Reading Edits to a Nanobody Against a DUF306 Protein

The target is a DUF306 domain-containing protein from Microbacterium, possibly a single domain of it: MSITIAAVLALTGCAGPQITSPVGEWVAVNDDDGSLSIRPDGTFTMTDASFNPLQGRDADNDFNATGTWLTARDNAEIALDFEEASQGSRDVEPRIYFVPFRSGTLRFQDAEGLFDIEFRLVDETSE

The starting nanobody, numbered sequentially along its chain: QVQLQESGGGLVQPGGSLRLSCAASGRISSIARSSWFRQAPGKEREFVATADENIGETFYADSVQGRFTVSRDNAKNTVYLQMNSLKPEDTAVYYCAIFVLLSDDDIQKYWGQGTQVTVSS

Co-folded model of the target and the binder:
């Protein structure tokens, strides 16, 4: 079974999920928890999220934000600088939030356990 | 304080080459990302190229893919944009932007003042 994997090998059938970049369109694993667009120009947009990562609370699919992203050291996290954010009609104070970025997922966890939301990359051919 | 010094712009004939430089001075922990943008008169600023140091990847706008190359000299804290096969459509003011993660919650964003690139016969 040496298909394709070998040379890689660097990589093999266990060339597991190859996480080369966070750029792309992301949706929460549970469809109702929001979407996240991460773009190569360094910007991102979070839309209709069911959680407010900046204040550690739930949202009613009305958290929206834009800002700038950077990969953190060793590629384990993405720094999201939430430069403009709102929940409903209320502005939310900007700040930087670090989100784990591993194995094709972005995982937003509240330290107090109020939310634990995973995002997955959307196949670009589906929309 | 970090200061950016851009250089390398100028007038060139179509098909020619230029190399833009963006040198960062001052105290810098490490550069997380270096980007180039451009703005032609009457148009919005557009993305040109990015080098992301942490993931080791480069990204290019479709309009420059294959003709432009970003690179970095870590010893000199300098980012380069090599521009080959230049076209009149590449005429613009080119801006470098450097992003530095100073600490767990402090991202510093530095912009150059821009350098003019003019491609014409």
């Amino acid at each position: 079974m040496s298909i394709t994997i070998a040379a890689v090998l660097a990589l093999t059938g266990c060339a597991g999920p190859q996480i080369t970049s966070p750029v792309g369109e992301w949706v929460a694993v549970n469809d109702d928890d929001g979407s996240l667009s991460i773009r190569p120009d360094g910007t991102f947009t979070m839309t209709d999220a069911s959680f407010n990562p900046l204040q550690g609370r739930d949202a009613d699919n009305d958290f929206n934000a834009t800002g700038t992203w950077l990969t953190a050291r060793d590629n384990a996290e993405i720094a999201l600088d939430f430069e403009e954010a709102s929940q409903g009609s209320r502005d939310v104070e900007p700040r930087i939030y670090f989100v784990p970025f591993r194995s094709g997922t972005l995982r937003f966890q509240d330290a107090e356990g109020l939310f634990d939301i995973e995002f997955r990359l959307v196949d670009e051919t589906s929309e | 304080q970090v200061q950016l010094q851009e250089s390398g712009g100028g007038l060139v004939q179509p098909g020619g080459s230029l190399r833009l430089s963006c040198a960062a001075s001052g105290r810098i922990s490490s550069i997380a990302r270096s980007s180039w943008f451009r703005q032609a008169p009457g148009k919005e600023r557009e993305f040109v190229a990015t080098a992301d140091e942490n993931i080791g990847e480069t990204f290019y706008a479709d309009s420059v893919q294959g003709r432009f190359t970003v690179s970095r000299d870590n010893a000199k804290n300098t980012v380069y944009l090599q521009m080959n096969s230049l076209k009149p459509e590449d005429t613009a003011v080119y801006y470098c932007a450097i992003f530095v993660l100073l600490s767990d919650d402090d991202i510093q964003k530095y912009w150059g003042q821009g350098t003019q690139v003019t491609v014409s016969s």

All structures and binding effects described here are computed predictions, and none has been measured.

Q: The binder's CDR3 packs Phe99 against target Thr68 and Leu70, and Ile107 against target Leu70 and Ile96. What do F99R and I107V do together?

A: The mutant is far less likely to bind, by the model, and has no reliable pose. Adding charge and removing bulk probably spoils the hydrophobic cover over target Leu70, though neither edit can be blamed individually.

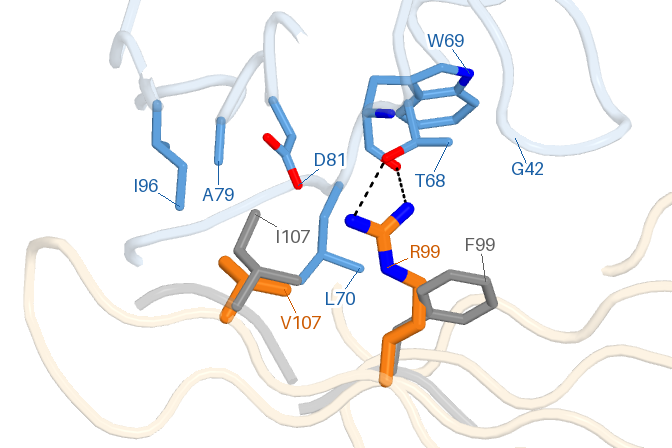
F99R and I107V near target Thr68, Leu70 and Ile96, with old side chains gray, new ones orange and target residues blue. Only one of the repeated predictions is pictured each time, with dashes for its possible hydrogen bonds; the text follows the consensus of the predictions, so the two can differ.

Q: Asp52, in the binder's CDR2, hydrogen-bonds to target Thr71. What happens with D52N?

A: The predicted effect is strongly negative, and the model cannot place the binder with confidence. Asparagine is similar in size and can still hydrogen-bond, so aspartate's charge may be what matters.

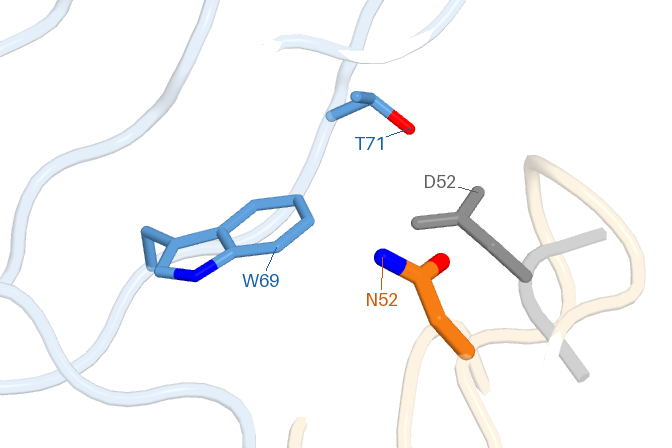
D52N beside target Trp69 and Thr71.

Q: In the binder's CDR1, Arg33 hydrogen-bonds to the backbone of target Trp69 and packs against target Leu70. Binder Leu101, in CDR3, touches target Ala72 and Phe98. How do R33T and L101G fare?

A: The pair is predicted to impair binding severely, leaving no dependable pose. Threonine probably lacks arginine's reach, and glycine offers no side chain for packing, but their effects cannot be separated.

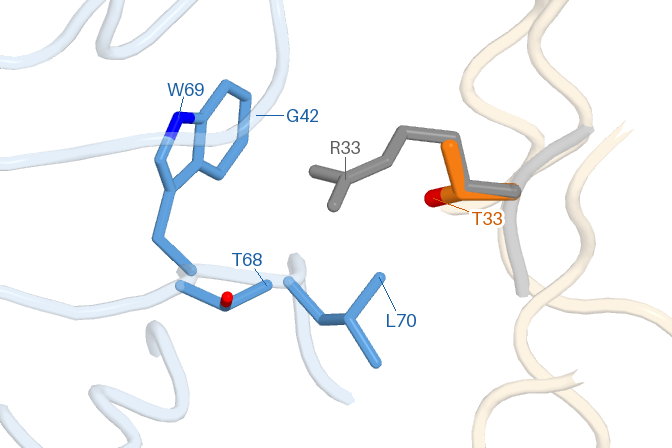
R33T, overlaid on the earlier design's pose, near target Trp69 and Leu70.

Q: Binder Asp104, in CDR3, only grazes target Phe98. What follows from D104A?

A: Predicted binding is essentially unchanged, so the starting design remains the running best. Alanine packs against target Phe98, but the contact appears to add little.

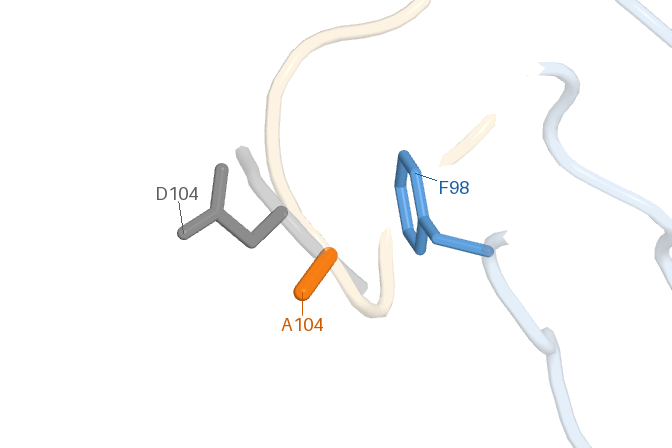
D104A beside target Phe98.

Q: Binder Arg33 contacts the backbone of target Trp69 and lies against Leu70. What does R33V do alone?

A: The predicted effect is plainly negative, and the pose becomes uncertain. Valine is hydrophobic, but it is short and its side chain cannot hydrogen-bond, which suggests that this position needs a long donor.

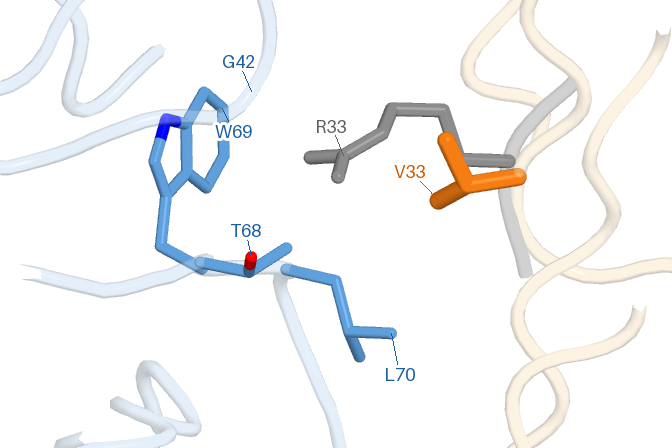
R33V near target Trp69 and Leu70.

Q: What about D104V, where the binder's aspartate brushes target Phe98?

A: The mutant is about as likely to bind as the running best, by the model. Valine rests on target Phe98, as alanine did, and the extra nonpolar surface seems to earn nothing.

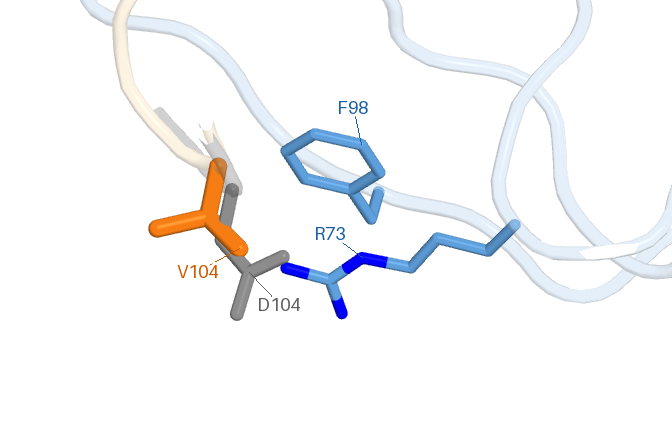
D104V near target Arg73 and Phe98.

Q: Binder Arg33 meets target Trp69 and Leu70, while Ile55, in CDR2, packs against target Ser21, Thr71 and Asn75. What results from R33E with I55L?

A: The mutant is far less likely to bind, by the model, and no trustworthy pose emerges. Glutamate cannot normally donate a hydrogen bond as arginine does, making R33E the likelier culprit, although it is not tested alone.

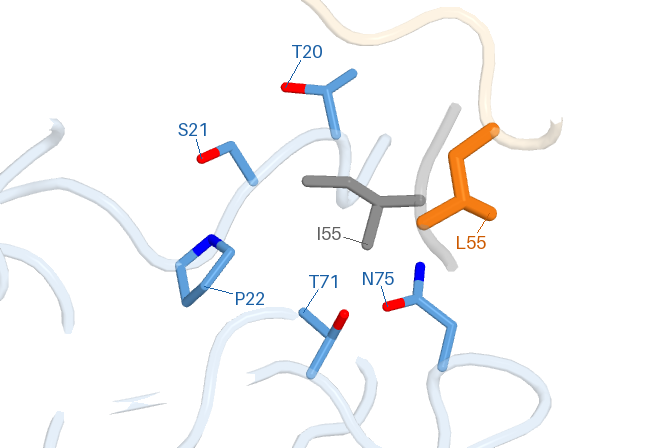
I55L, overlaid on the earlier design's pose, near target Ser21, Thr71 and Asn75.

Q: How does D52F fare in place of the binder aspartate that hydrogen-bonds to target Thr71?

A: It is predicted to impair binding greatly, with no settled pose. Phenylalanine may crowd the site, but it also shares with asparagine the loss of negative charge.

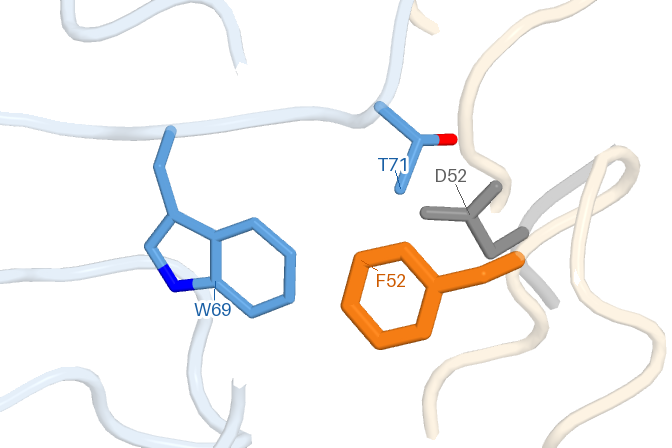
D52F beside target Trp69 and Thr71.

Q: Binder Leu101 lies against target Ala72 and Phe98. What does L101F change?

A: The predicted effect is neutral, and the edit is not kept. The ring touches target Leu70, Ala79 and Phe98 but leaves Ala72, apparently trading one hydrophobic fit for another.

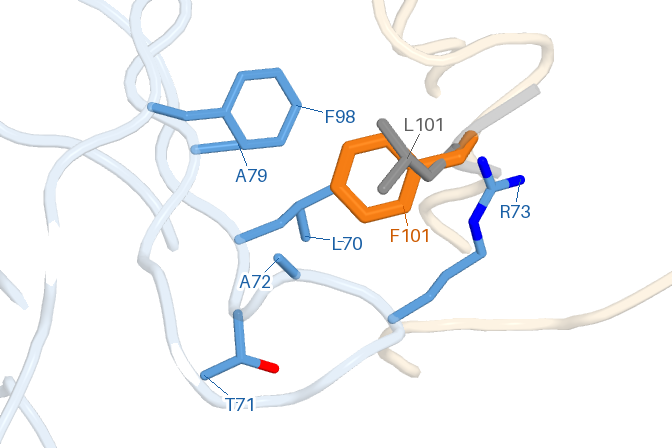
L101F among target Leu70, Ala72, Ala79 and Phe98.

Q: Glu57, in the binder's CDR2, makes only glancing contact with target Ser21. What is the effect of E57S?

A: It is predicted to improve binding, and this mutant becomes the running best. Serine only skims target Thr20 and Ser21, while binder Thr50 now packs against target Pro40. Removing a long, charged side chain may let the loop settle closer.

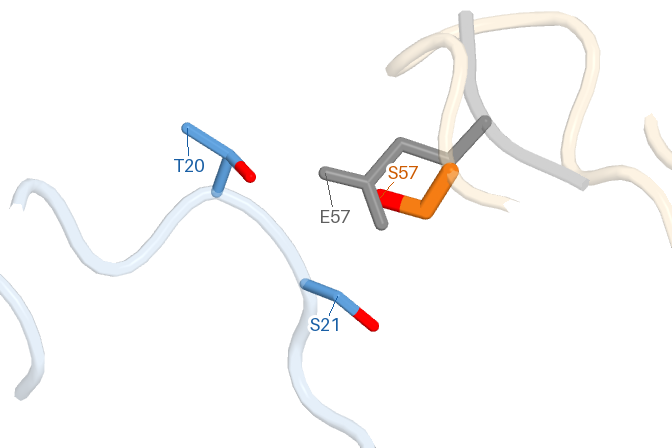
E57S beside target Thr20 and Ser21.

Q: In the running best, CDR2's Phe59 covers target Ser21, Val23 and Pro40, and binder Leu101 touches target Ala79 and Phe98. What do F59K and L101F do?

A: Their predicted effect is strongly negative, and the pose is unreliable. L101F was neutral in the starting design, so suspicion falls on lysine, which probably fits poorly against valine and proline.

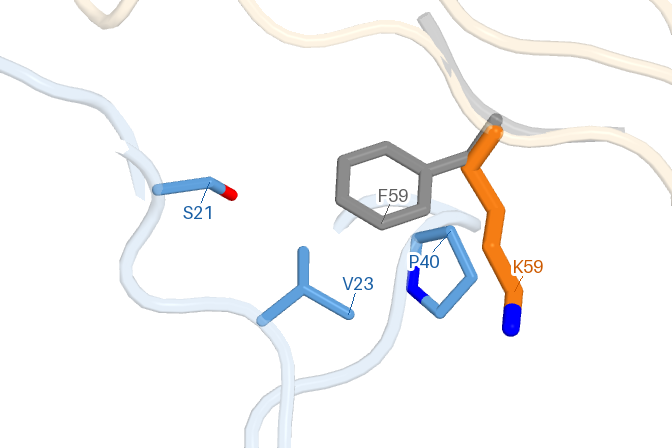
F59K, overlaid on the earlier design's pose, near target Ser21, Val23 and Pro40.

Q: CDR2's Asn54 hydrogen-bonds to the side chain and backbone of target Thr71, and through its own backbone to target Asn75. Binder Phe59 covers target Ser21, Val23 and Pro40. How do N54F and F59W fare?

A: The mutant is less likely to bind, by the model. Binder Phe54 keeps the backbone bond but merely packs against target Thr71, and Trp59 retains phenylalanine's partners. Binder Thr50 swaps packing on target Pro40 for a hydrogen bond to its backbone, and binder Ile55 reaches target Pro22. Losing the bonds to Thr71 is a plausible cause, though tryptophan's bulk could contribute.

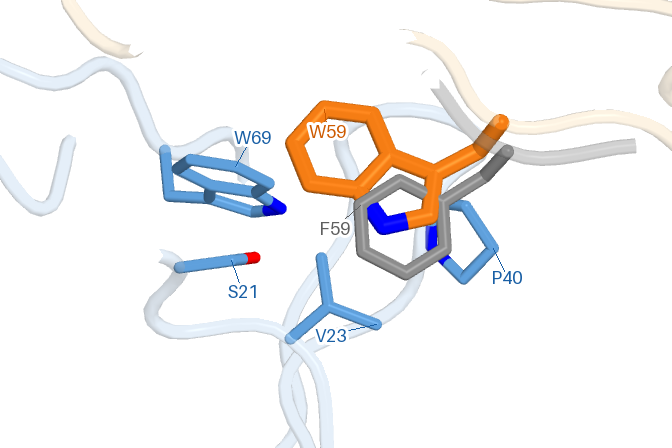
F59W near target Ser21, Val23 and Pro40.

Q: With Ser57 in place, binder Asp52 both hydrogen-bonds to and packs against target Thr71. What does D52N do here?

A: It is again predicted to impair binding severely, without a credible pose. The preference for aspartate appears to survive the nearby edit.

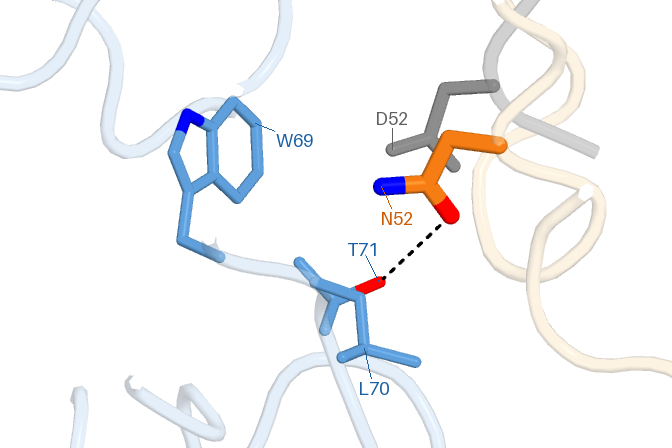
D52N near target Trp69, Leu70 and Thr71.

Q: Binder Ile107 packs against target Leu70 and Ile96. What comes of I107L?

A: The predicted effect is positive, and Leu107 joins Ser57 in the running best. Leucine keeps target Leu70 and exchanges Ile96 for Thr68, which binder Lys109 stops packing against. Its different branching may fit this strand better.

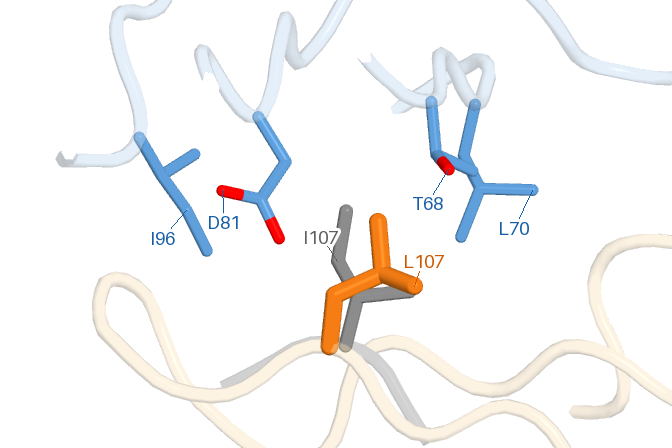
I107L among target Thr68, Leu70 and Ile96.

Q: Binder Ile55 touches target Ser21, Thr71 and Asn75, and CDR3's Val100 grazes target Leu70. What do I55L and V100M do together?

A: The mutant is more likely to bind, by the model, and both edits enter the running best. Binder Leu55 keeps target Ser21 and Thr71 and trades Asn75 for Pro22, while Met100 still only skims Leu70. Binder Asp52 loses its hydrogen bond to target Thr71. Leucine against proline may help, but neither edit can be credited alone.

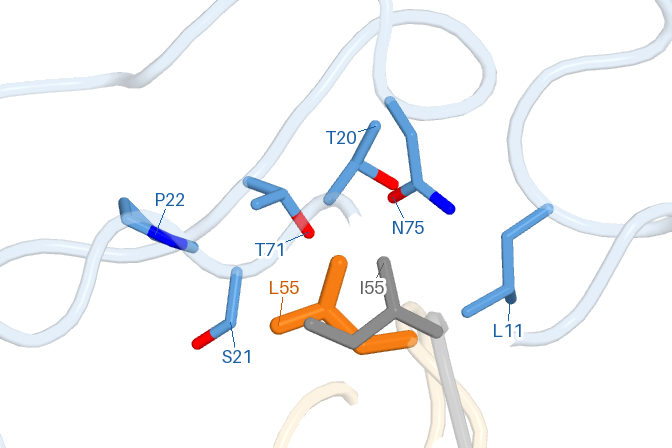
I55L near target Ser21, Pro22, Thr71 and Asn75, with the previous binder overlaid on the mutant's pose.

Q: Binder Asp52 now only brushes target Trp69 and Thr71. How does D52N fare in this setting?

A: The mutant is far less likely to bind, by the model. Asparagine grazes only target Trp69, and binder Leu55 loses target Pro22. Such faint contacts do not explain so large an effect; aspartate's charge may instead help hold the binder's loops in shape.

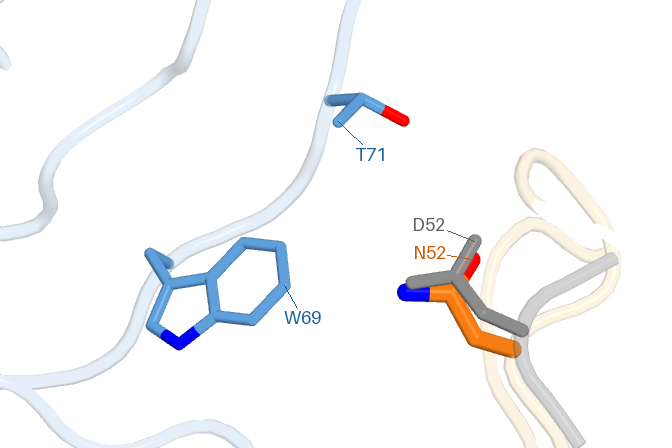
D52N beside target Trp69 and Thr71.

Q: In the running best, binder Asp104 forms a salt bridge with target Arg73 and packs against Phe98. What does D104F do?

A: It is predicted to impair binding. The ring keeps target Phe98, but the salt bridge disappears. That bridge was absent when alanine and valine proved neutral, which may explain the difference, as may phenylalanine's size.

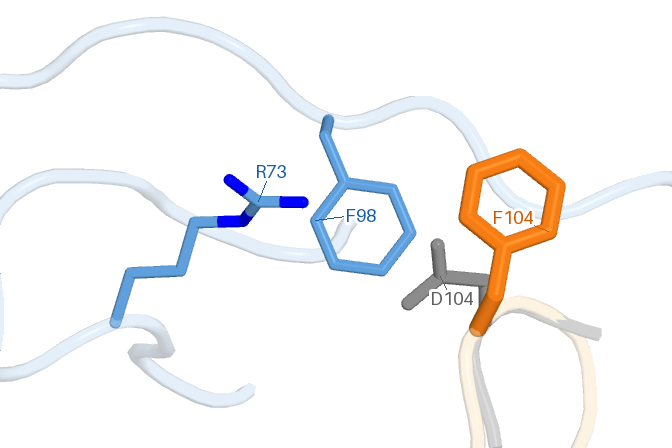
D104F near target Arg73 and Phe98.

The overall best design carries I55L, E57S, V100M and I107L. It is far more likely to bind than the start, by the model, though its predicted interface is only moderately confident.

Its sequence is: QVQLQESGGGLVQPGGSLRLSCAASGRISSIARSSWFRQAPGKEREFVATADENLGSTFYADSVQGRFTVSRDNAKNTVYLQMNSLKPEDTAVYYCAIFMLLSDDDLQKYWGQGTQVTVSS

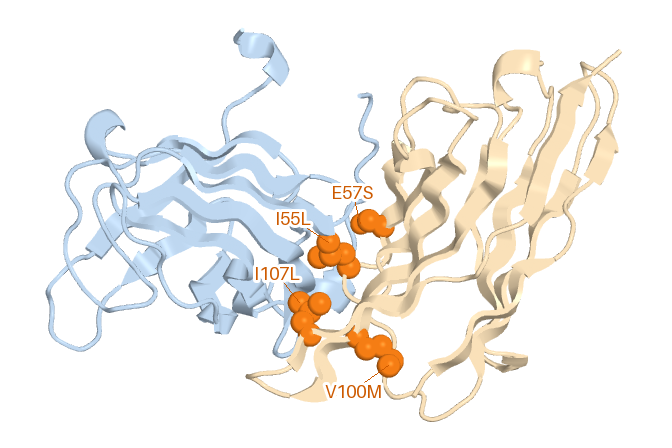
The whole final complex, with the target pale blue, the binder pale orange and side chains that differ from the start as orange spheres.

The predictions favor hydrophobic cover over the target strand around Leu70, supplied by binder Ala32, Phe99 and Leu107, with Leu101 on neighboring target Ala79 and Phe98. Along that strand they favor hydrogen bonds, from binder Arg33 to the backbone of target Trp69 and from binder Asn54 to target Thr71. Binder Phe59 and the framework's Phe37 and Phe47 cover the patch around target Val23, Pro40 and Asp41, while binder Leu55 meets target Pro22. Salt bridges join binder Asp104 to target Arg73 and binder Lys109 to target Glu83.

In the binder, the predictions also favor serine over glutamate at 57, leucine over isoleucine at 107, and keeping Asp52 even when its contacts look slight. They argue against shortening Arg33 or replacing Asp104 once it is paired. Less certainly, since these edits came with others, they disfavor charge at 59 or 99, glycine at 101 and an aromatic ring at 54.